Designing an antibody against a Vulcanimicrobiota carboxypeptidase regulatory-like domain

An arginine on one of the target's strands marks this site, offering both a positive charge and a long flank to lie against. The target is a carboxypeptidase regulatory-like domain-containing protein from a Vulcanimicrobiota bacterium, and the binder is an antibody Fv. Plausible as they may be, all structures and binding effects here are computed, not measured.

Target sequence: MKLWGLAILLLLGSLGANGGCSDPTHIGVQDYGSVTGRVIDAKTNRPINTATVSVGTTVTATTDTLGAFTLGNVPAGDQPVTVSAAGYVTQTVEAKVSKGQTTQMDYIKLTPSS

Starting design: VH: QVQLQESGPGLVKPSETLSLTCTVSGGSISGRGYFWGWIRQPPGKGLEWIGSIDQYRLPEYNPSLKSRVTISVDTSKNQFSLKMNSMTAADTAVYYCARQRILSDSSTGGLLYSYFDYWGQGTLVTVSS VL: QSALTQPPSVSGAPGQRVAISCTGSSANIGGGYPVHWYQQLPRTAPKLLIYGNSNRPSGVPDRFSGSQSGTSASLVITGLQPEDEADYFCQSNYNTPFESVFGTGTKVTVL

The predicted pose of the binder on its target:
């Protein structure tokens, strides 16, 4: 795919060659849902404030003072949810995300890193 | 002063779904520091916590009931609701809604805890053919 | 999750003292979660009586007091009155601050 002036023309789409991979109208094909849950300390069961919860590099949220988070726009399917916080071992937990639904995860328990 | 009122059917057939609503007045269901809970009491027996929901619509459920319970909030009506699937005679009980305060203080070393400071009057739900 | 254990009943004459125990485990009271107490008068909803182990809400007489030690808690009623005849329930959290557990309940009879 190329670019500036030609990108305007290529809004139409061929890179053919290279397969219909550049079709700008495919956006509606990926299904999305939401994920919610709580992050707690595995030893104390206290909520972890300001933990980072992510799927890939672009879907992210932080936990509140009760350890709660909501991730929107998560691709459907089995998705790895990564949770990190200062002073804790990062954990990845699978979520099964269904189109247009909110999946509530079991508690995500983080172990203190020392 | 916050008041809570349960509403819904008093009779449910076996295997059907119970649906109850709690209307909150004298305060907002969206306030910080509160959860909104459902508790039941079989006739002549003790209290059992069913589940609660916070202002972010994130429910917490008694693990023994979780597979058949859904709690939800309608902020436009200042209400929260209970649905319980697959009702049996053992589910016959008075159902209460209650406001649940969640907090911490120095006496707990910052550990959060919760209790139920205001209760509805309760509604009897009988499961019978 | 097991209920907190309370005696099924206690009784006393007017003016006397009664105590109600509430026994849990390391998953609840022993984990540092405070105990709360509710009074349920006949045919009424429970009413908060004690919170945070020992605090009385406004309007609760000072003849009601609570304490906690180890995995157990106690509600004490001094100067027992006929209107104190009711069921009493303790409550705490279980494992996390988001899960609640009630006691088995104690009937107080005024002789």
């Amino acid at each position: 795919m190329k670019l500036w002036g030609l990108a305007i023309l290529l809004l139409l789409g061929s890179l053919g060659a290279n397969g219909g991979c550049s079709d700008p109208t495919h956006i509606g094909v990926q299904d999305y849902g939401s994920v919610t849950g709580r992050v707690i300390d595995a030893k104390t069961n206290r909520p972890i404030n300001t933990a980072t919860v992510s799927v890939g590099t672009t879907v992210t949220a932080t936990t509140d003072t009760l350890g709660a988070f909501t991730l929107g726009n998560v691709p459907a399917g089995d998705q790895p949810v990564t949770v990190s916080a200062a002073g804790y071992v990062t954990q990845t937990v699978e979520a099964k995300v269904s189109k247009g639904q909110t999946t509530q995860m079991d508690y995500i328990k983080l172990t203190p890193s020392s | 002063q916050v008041q809570l009122q349960e509403s819904g059917p008093g009779l449910v057939k076996p295997s059907e779904t119970l649906s109850l609503t709690c209307t909150v007045s004298g305060g907002s269901i969206s306030g910080r520091g509160y959860f909104w809970g459902w508790i039941r009491q079989p006739p002549g027996k003790g209290l059992e916590w069913i589940g609660s929901i916070d202002q972010y619509r994130l429910p917490e459920y008694n693990p023994s009931l979780k597979s058949r319970v859904t709690i939800s909030v309608d902020t436009s009506k200042n209400q929260f609701s209970l649905k319980m699937n697959s009702m049996t005679a053992a589910d016959t009980a008075v159902y209460y809604c209650a406001r649940q305060r969640i907090l911490s203080d120095s006496s707990t070393g910052g550990l959060l805890y919760s209790y139920f400071d205001y209760w509805g009057q309760g509604t009897l739900v009988t499961v019978s053919s | 999750q097991s209920a907190l254990t309370q005696p099924p009943s206690v009784s006393g004459a007017p003016g006397q003292r009664v105590a109600i125990s509430c026994t849990g485990s390391s998953a609840n009271i022993g984990g540092g979660y405070p105990v709360h107490w509710y009074q349920q008068l006949p045919r009424t909803a429970p009413k908060l009586l004690i919170y945070g182990n020992s605090n009385r809400p406004s309007g609760v007489p000072d003849r009601f007091s609570g304490s906690q030690s180890g995995t157990s808690a106690s509600l004490v009623i001094t100067g027992l009155q006929p209107e104190d005849e009711a069921d009493y329930f303790c409550q705490s959290n279980y494992n996390t601050p988001f899960e609640s557990v009630f006691g088995t309940g104690t009937k107080v009879t005024v002789l």

Numbering runs sequentially along each chain, not by an antibody scheme. Each variant is made from, and compared with, the best design so far, called the reference.

1. Light-chain Thr96, in CDR-L3, rests against the target's Asn45 and Tyr107 and hydrogen-bonds to that tyrosine. Is T96L predicted to be an improvement or a regression? Result: A regression, so the reference stays. Leucine meets the target's Ile40 and Tyr107 but gives up Asn45 and the hydrogen bond. Light-chain Phe98 also loses the target's Pro47 and Leu66, and heavy-chain Leu58 loses target Gly37. The larger, nonpolar side chain probably unsettles the surrounding fit.

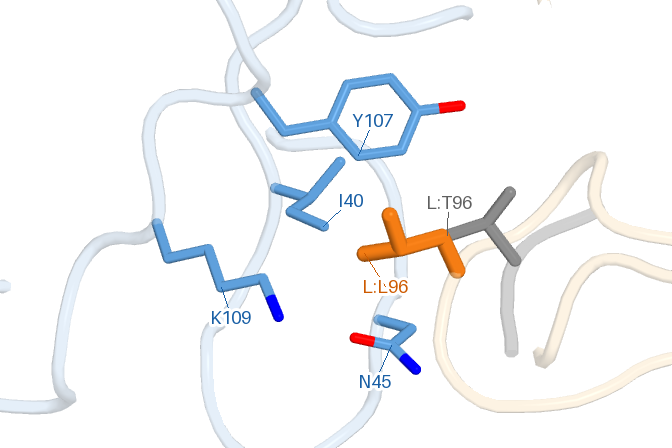
Light-chain T96L, with the old side chain gray, the new one orange, and target residues including Ile40, Asn45 and Tyr107 blue. These views use one predicted model apiece and draw its polar contacts as dashes; the text follows the consensus of the predictions, so the two can differ.

2. Heavy-chain Phe35, in CDR-H1, lies against the target's Arg38 and Leu66. Is F35L expected to be neutral for binding? Result: No, it is predicted to be detrimental and is dropped. Leucine only grazes Leu66 and no longer reaches Arg38, suggesting that this spot needs the ring's reach as well as its hydrophobicity.

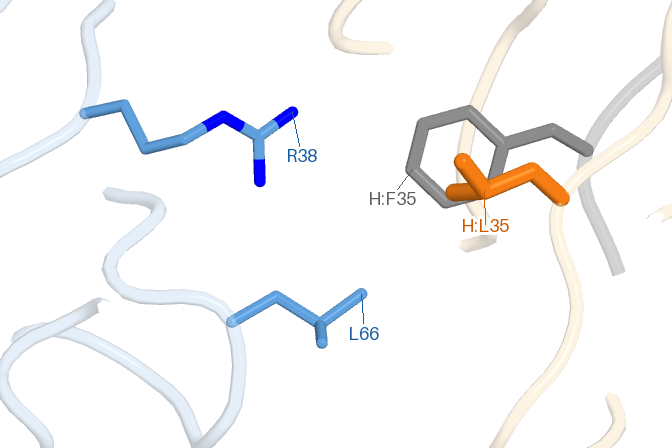
Heavy-chain F35L with the target's Arg38 and Leu66.

3. Light-chain Phe98, in CDR-L3, sits among the target's Arg38, Pro47, Leu66 and Tyr107. What is the expected outcome of F98P? Result: Binding is likely much impaired, and the reference stands. The variant cannot be placed reliably on the target. Proline removes the aromatic ring and constrains the loop backbone, and either could be responsible.

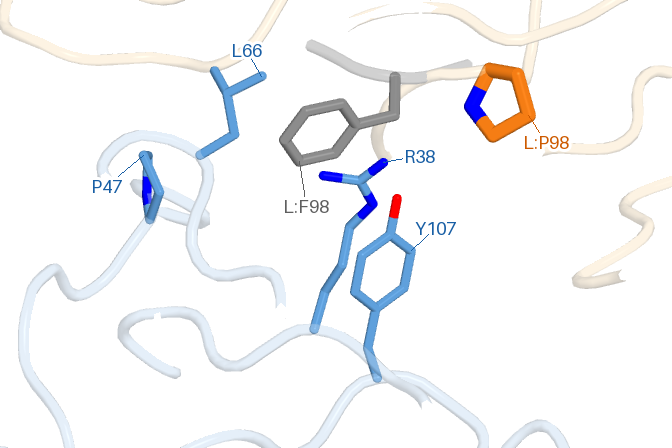
Light-chain F98P with the target's Arg38, Pro47, Leu66 and Tyr107.

4. Heavy-chain Tyr56, in CDR-H2, just brushes the target's Asp64. Does Y56R sacrifice predicted binding strength? Result: No, modelled strength improves, and this variant becomes the reference. Arginine forms a salt bridge with Asp64 and leans on the target's Ala68. The gain probably comes from giving an acidic residue a long, positively charged partner.

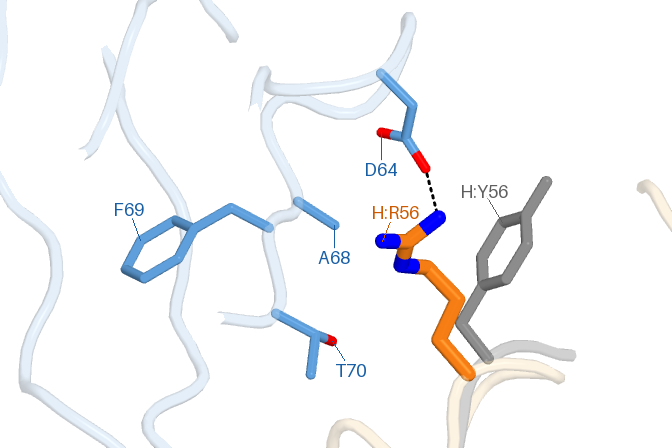
Heavy-chain Y56R with the target's Asp64, Ala68, Phe69 and Thr70.

5. Heavy-chain Glu60, in CDR-H2, lies against the target's Arg38 and Tyr107, with a salt bridge to the first and a hydrogen bond to the second. Would E60W count as affinity-maturing in the model? Result: No, it sharply erodes predicted affinity and is discarded. No dependable bound arrangement emerges. Tryptophan may be too bulky for this space, though the swap alone cannot separate crowding from the loss of charge.

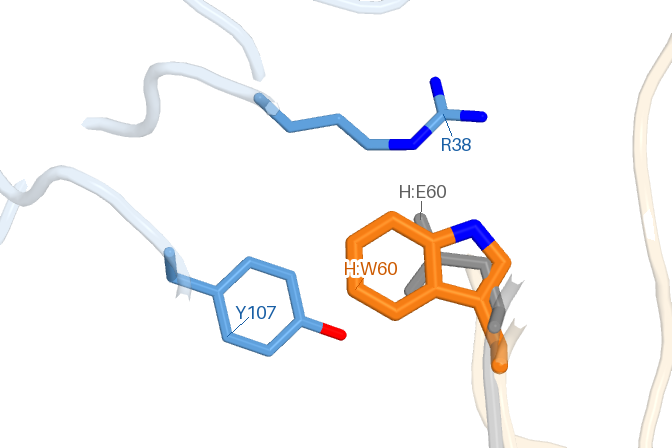
Heavy-chain E60W with the target's Arg38 and Tyr107.

6. In CDR-H2, heavy-chain Arg56 pairs with the target's Asp64 and touches Ala68, while heavy-chain Pro59 rests on target Gln104 and bonds to it through the backbone. Heavy-chain Ile102, in CDR-H3, contacts target Leu66. Is R56K/P59Y/I102W a predicted improvement or regression? Result: Neither; it performs on par and is not adopted. Lysine keeps the salt bridge without the Ala68 contact, tyrosine keeps the interactions with Gln104, and tryptophan still meets Leu66. Light-chain Phe98 picks up contact with target Tyr107. The main pairings survive, although opposing effects of the swaps could be cancelling.

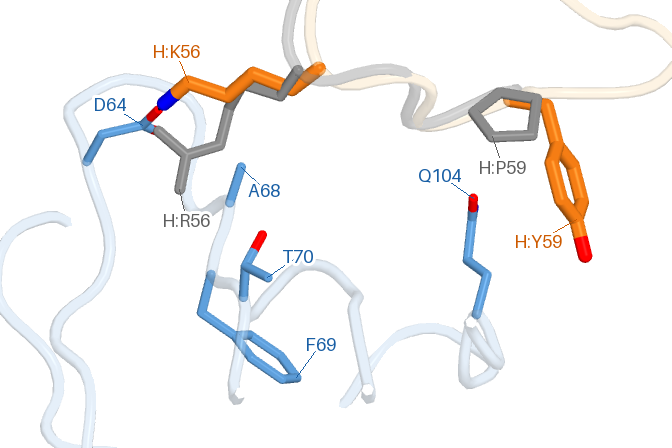
Heavy-chain R56K/P59Y with target residues including Asp64, Ala68 and Gln104.

7. Heavy-chain Gly110, in CDR-H3, makes only glancing contact with the target's Arg46. Is G110D expected to be neutral? Result: Yes, it is predicted to be neutral, and the reference is unchanged. Aspartate finds no lasting partner on the target. An acid placed near an arginine evidently does not guarantee a salt bridge.

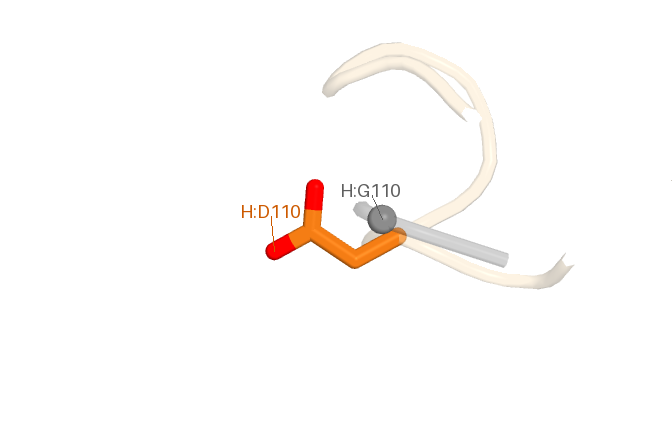
Heavy-chain G110D, with no target residue near enough to be drawn.

8. Heavy-chain Leu111, in CDR-H3, lies along the target's Arg46. What binding outcome is expected for L111M? Result: Likely comparable to the reference, which keeps its leucine. Methionine makes the same contact, so either nonpolar side chain seems able to cover the arginine's flank.

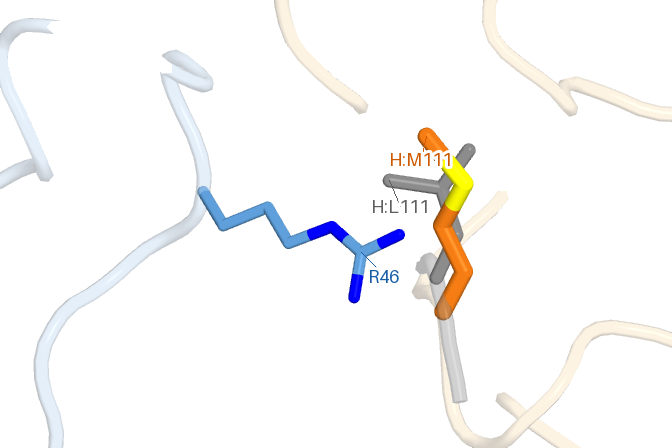
Heavy-chain L111M with the target's Arg46.

9. Heavy-chain Asp54, in CDR-H2, forms a salt bridge with the target's Arg38, and heavy-chain Leu111 touches target Arg46. Light-chain Phe98 contacts the target's Arg38, Pro47 and Leu66. Does D54W/L111Q/F98M sacrifice predicted binding strength? Result: Yes, modelled strength falls steeply, and the swaps are dropped. The complex has no trustworthy geometry from which to read contacts. Removing both an acid and an aromatic ring from around Arg38 is a plausible cause, but no single swap can be blamed.

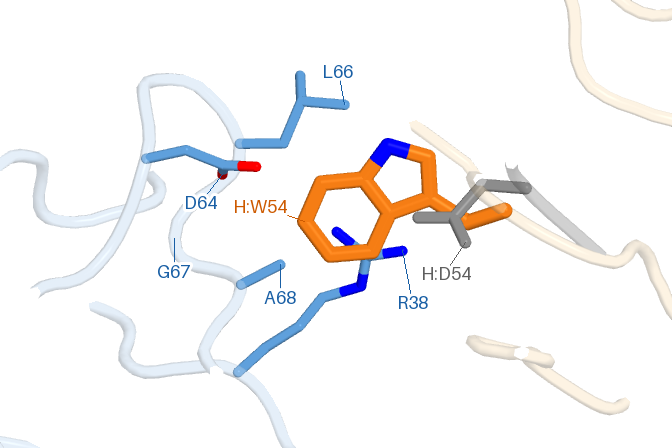
Heavy-chain D54W, laid onto the earlier design's pose, with target residues including Arg38, Asp64 and Leu66.

10. In the current reference, light-chain Thr96 rests against the target's Asn45. Would T96S be considered affinity-maturing in the model? Result: No, it erodes predicted affinity, so threonine stays. Serine retains a hydroxyl but lacks the methyl group, and it scarcely reaches Asn45. Taken with T96L, this suggests that the position favors threonine's particular combination of compact branching and polarity.

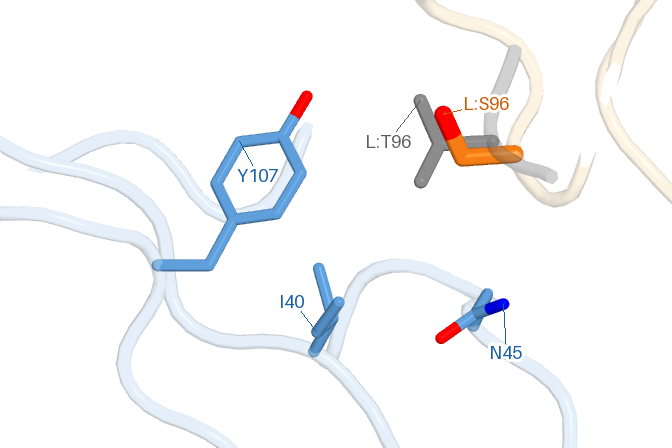
Light-chain T96S with the target's Ile40, Asn45 and Tyr107.

11. Light-chain Phe98 sits against the target's Arg38, Pro47 and Leu66. Is F98W predicted to be an improvement or a regression? Result: Neither; it is level with the reference and is not kept. Tryptophan holds Arg38 and Pro47 and trades Leu66 for contact and a hydrogen bond with target Tyr107. Meanwhile light-chain Thr96 loses target Asn45. Gains and losses appear to balance, and the contrast with proline points to a preference for an aromatic ring.

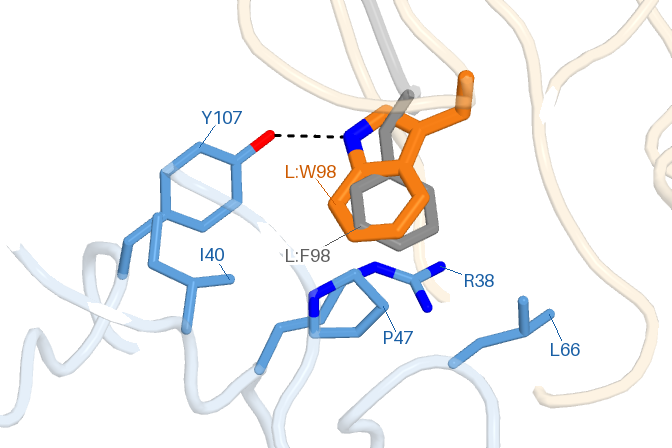
Light-chain F98W with target residues including Arg38, Pro47, Leu66 and Tyr107.

12. Heavy-chain Gly109, in CDR-H3, lightly touches the target's Arg46. Is G109R expected to be neutral for binding? Result: Yes, neutral in the prediction, and glycine remains. The new residue hydrogen-bonds to Arg46 through its backbone, as glycine does in the starting design. The added side chain therefore seems to contribute little.

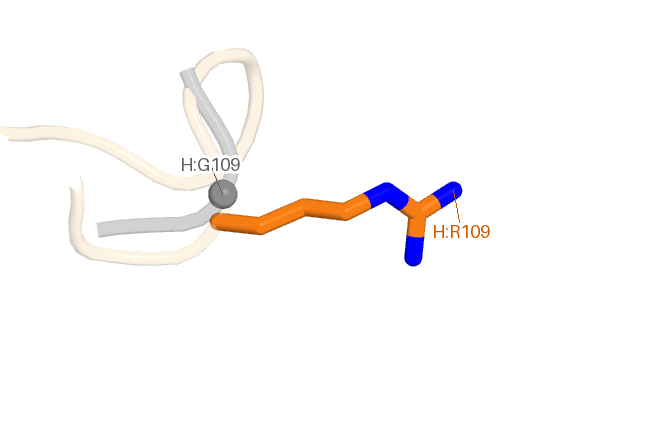
Heavy-chain G109R, with no target residue within drawing range.

13. Heavy-chain Pro59 lies against the target's Gln104 and makes a backbone hydrogen bond to it. What is the expected outcome of P59S? Result: Binding is likely improved, and this variant, which retains Y56R, becomes the reference. Serine keeps the backbone bond and adds side-chain hydrogen bonding to Gln104, while light-chain Phe98 regains target Tyr107. A short hydroxyl side chain probably suits the glutamine's amide better than the simple packing offered by proline, or by tyrosine in variant 6.

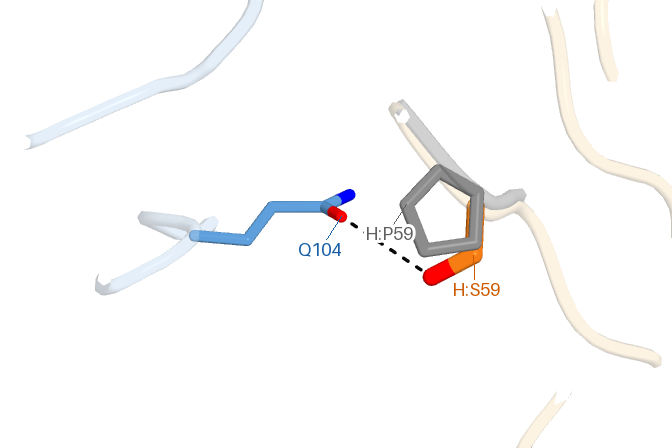
Heavy-chain P59S with the target's Gln104.

14. Heavy-chain Arg32, in CDR-H1, has no persistent target contact. Heavy-chain Leu58, in CDR-H2, covers the target's Thr36, Gly37, Arg38, Ala68 and Gln104, and heavy-chain Glu60 bonds to target Arg38 and Tyr107. Does R32S/L58I/E60S sacrifice predicted binding strength? Result: No, modelled strength improves, making this the new reference. Ser32 likewise stays out of contact, and Ile58 covers the same patch apart from Gln104. Ser60 gives up the salt bridge and only skims Tyr107. Light-chain Glu99 now lies against that tyrosine and hydrogen-bonds to it, and heavy-chain Arg56 gains a hydrogen bond to target Thr70. These contacts may outweigh the losses, but the credit cannot be divided among the swaps. Since the Glu60 salt bridge is dispensable here, bulk becomes the likelier explanation for E60W.

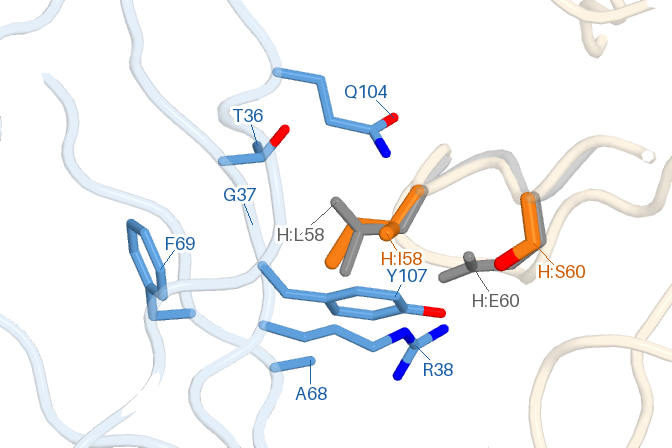
Heavy-chain L58I/E60S with target residues including Thr36, Gly37, Arg38, Ala68, Gln104 and Tyr107.

The best design overall is variant 14, which carries heavy-chain R32S/Y56R/L58I/P59S/E60S and the original light chain. It is predicted to bind far better than the starting design, and its interface is modelled with confidence.

Final design: VH: QVQLQESGPGLVKPSETLSLTCTVSGGSISGSGYFWGWIRQPPGKGLEWIGSIDQRRISSYNPSLKSRVTISVDTSKNQFSLKMNSMTAADTAVYYCARQRILSDSSTGGLLYSYFDYWGQGTLVTVSS VL: QSALTQPPSVSGAPGQRVAISCTGSSANIGGGYPVHWYQQLPRTAPKLLIYGNSNRPSGVPDRFSGSQSGTSASLVITGLQPEDEADYFCQSNYNTPFESVFGTGTKVTVL

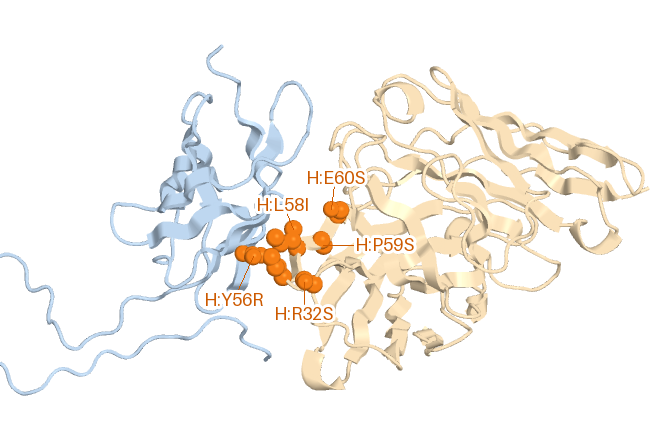
The whole final complex, with the target pale blue, the binder pale orange, and side chains that differ from the start as orange spheres.

The predictions favor surrounding the target's Arg38 and neighboring Leu66 with well-fitted side chains. That means an aromatic ring at light-chain 98, phenylalanine at heavy-chain 35 and a branched aliphatic residue at heavy-chain 58. An acid at heavy-chain 54 pairs with the arginine, although it is never tested alone.

Around this core, they favor a positive charge at heavy-chain 56 for target Asp64, serine at heavy-chain 59 for target Gln104, and threonine at light-chain 96 for target Asn45 and Tyr107. Leucine or methionine serves at heavy-chain 111 against target Arg46. The final model also has heavy-chain Lys66 pairing with target Asp106, heavy-chain Ile102 and Leu112 against target Leu66, and light-chain Asn95 and Glu99 bonding to target Asn45 and Tyr107, respectively.

The predictions argue against tryptophan at heavy-chain 60, where a small serine is accommodated, and against proline at light-chain 98. They also disfavor trimming heavy-chain Phe35 to leucine or replacing light-chain Thr96 with leucine or serine. The charges tried at heavy-chain 109 and 110 bring no expected benefit.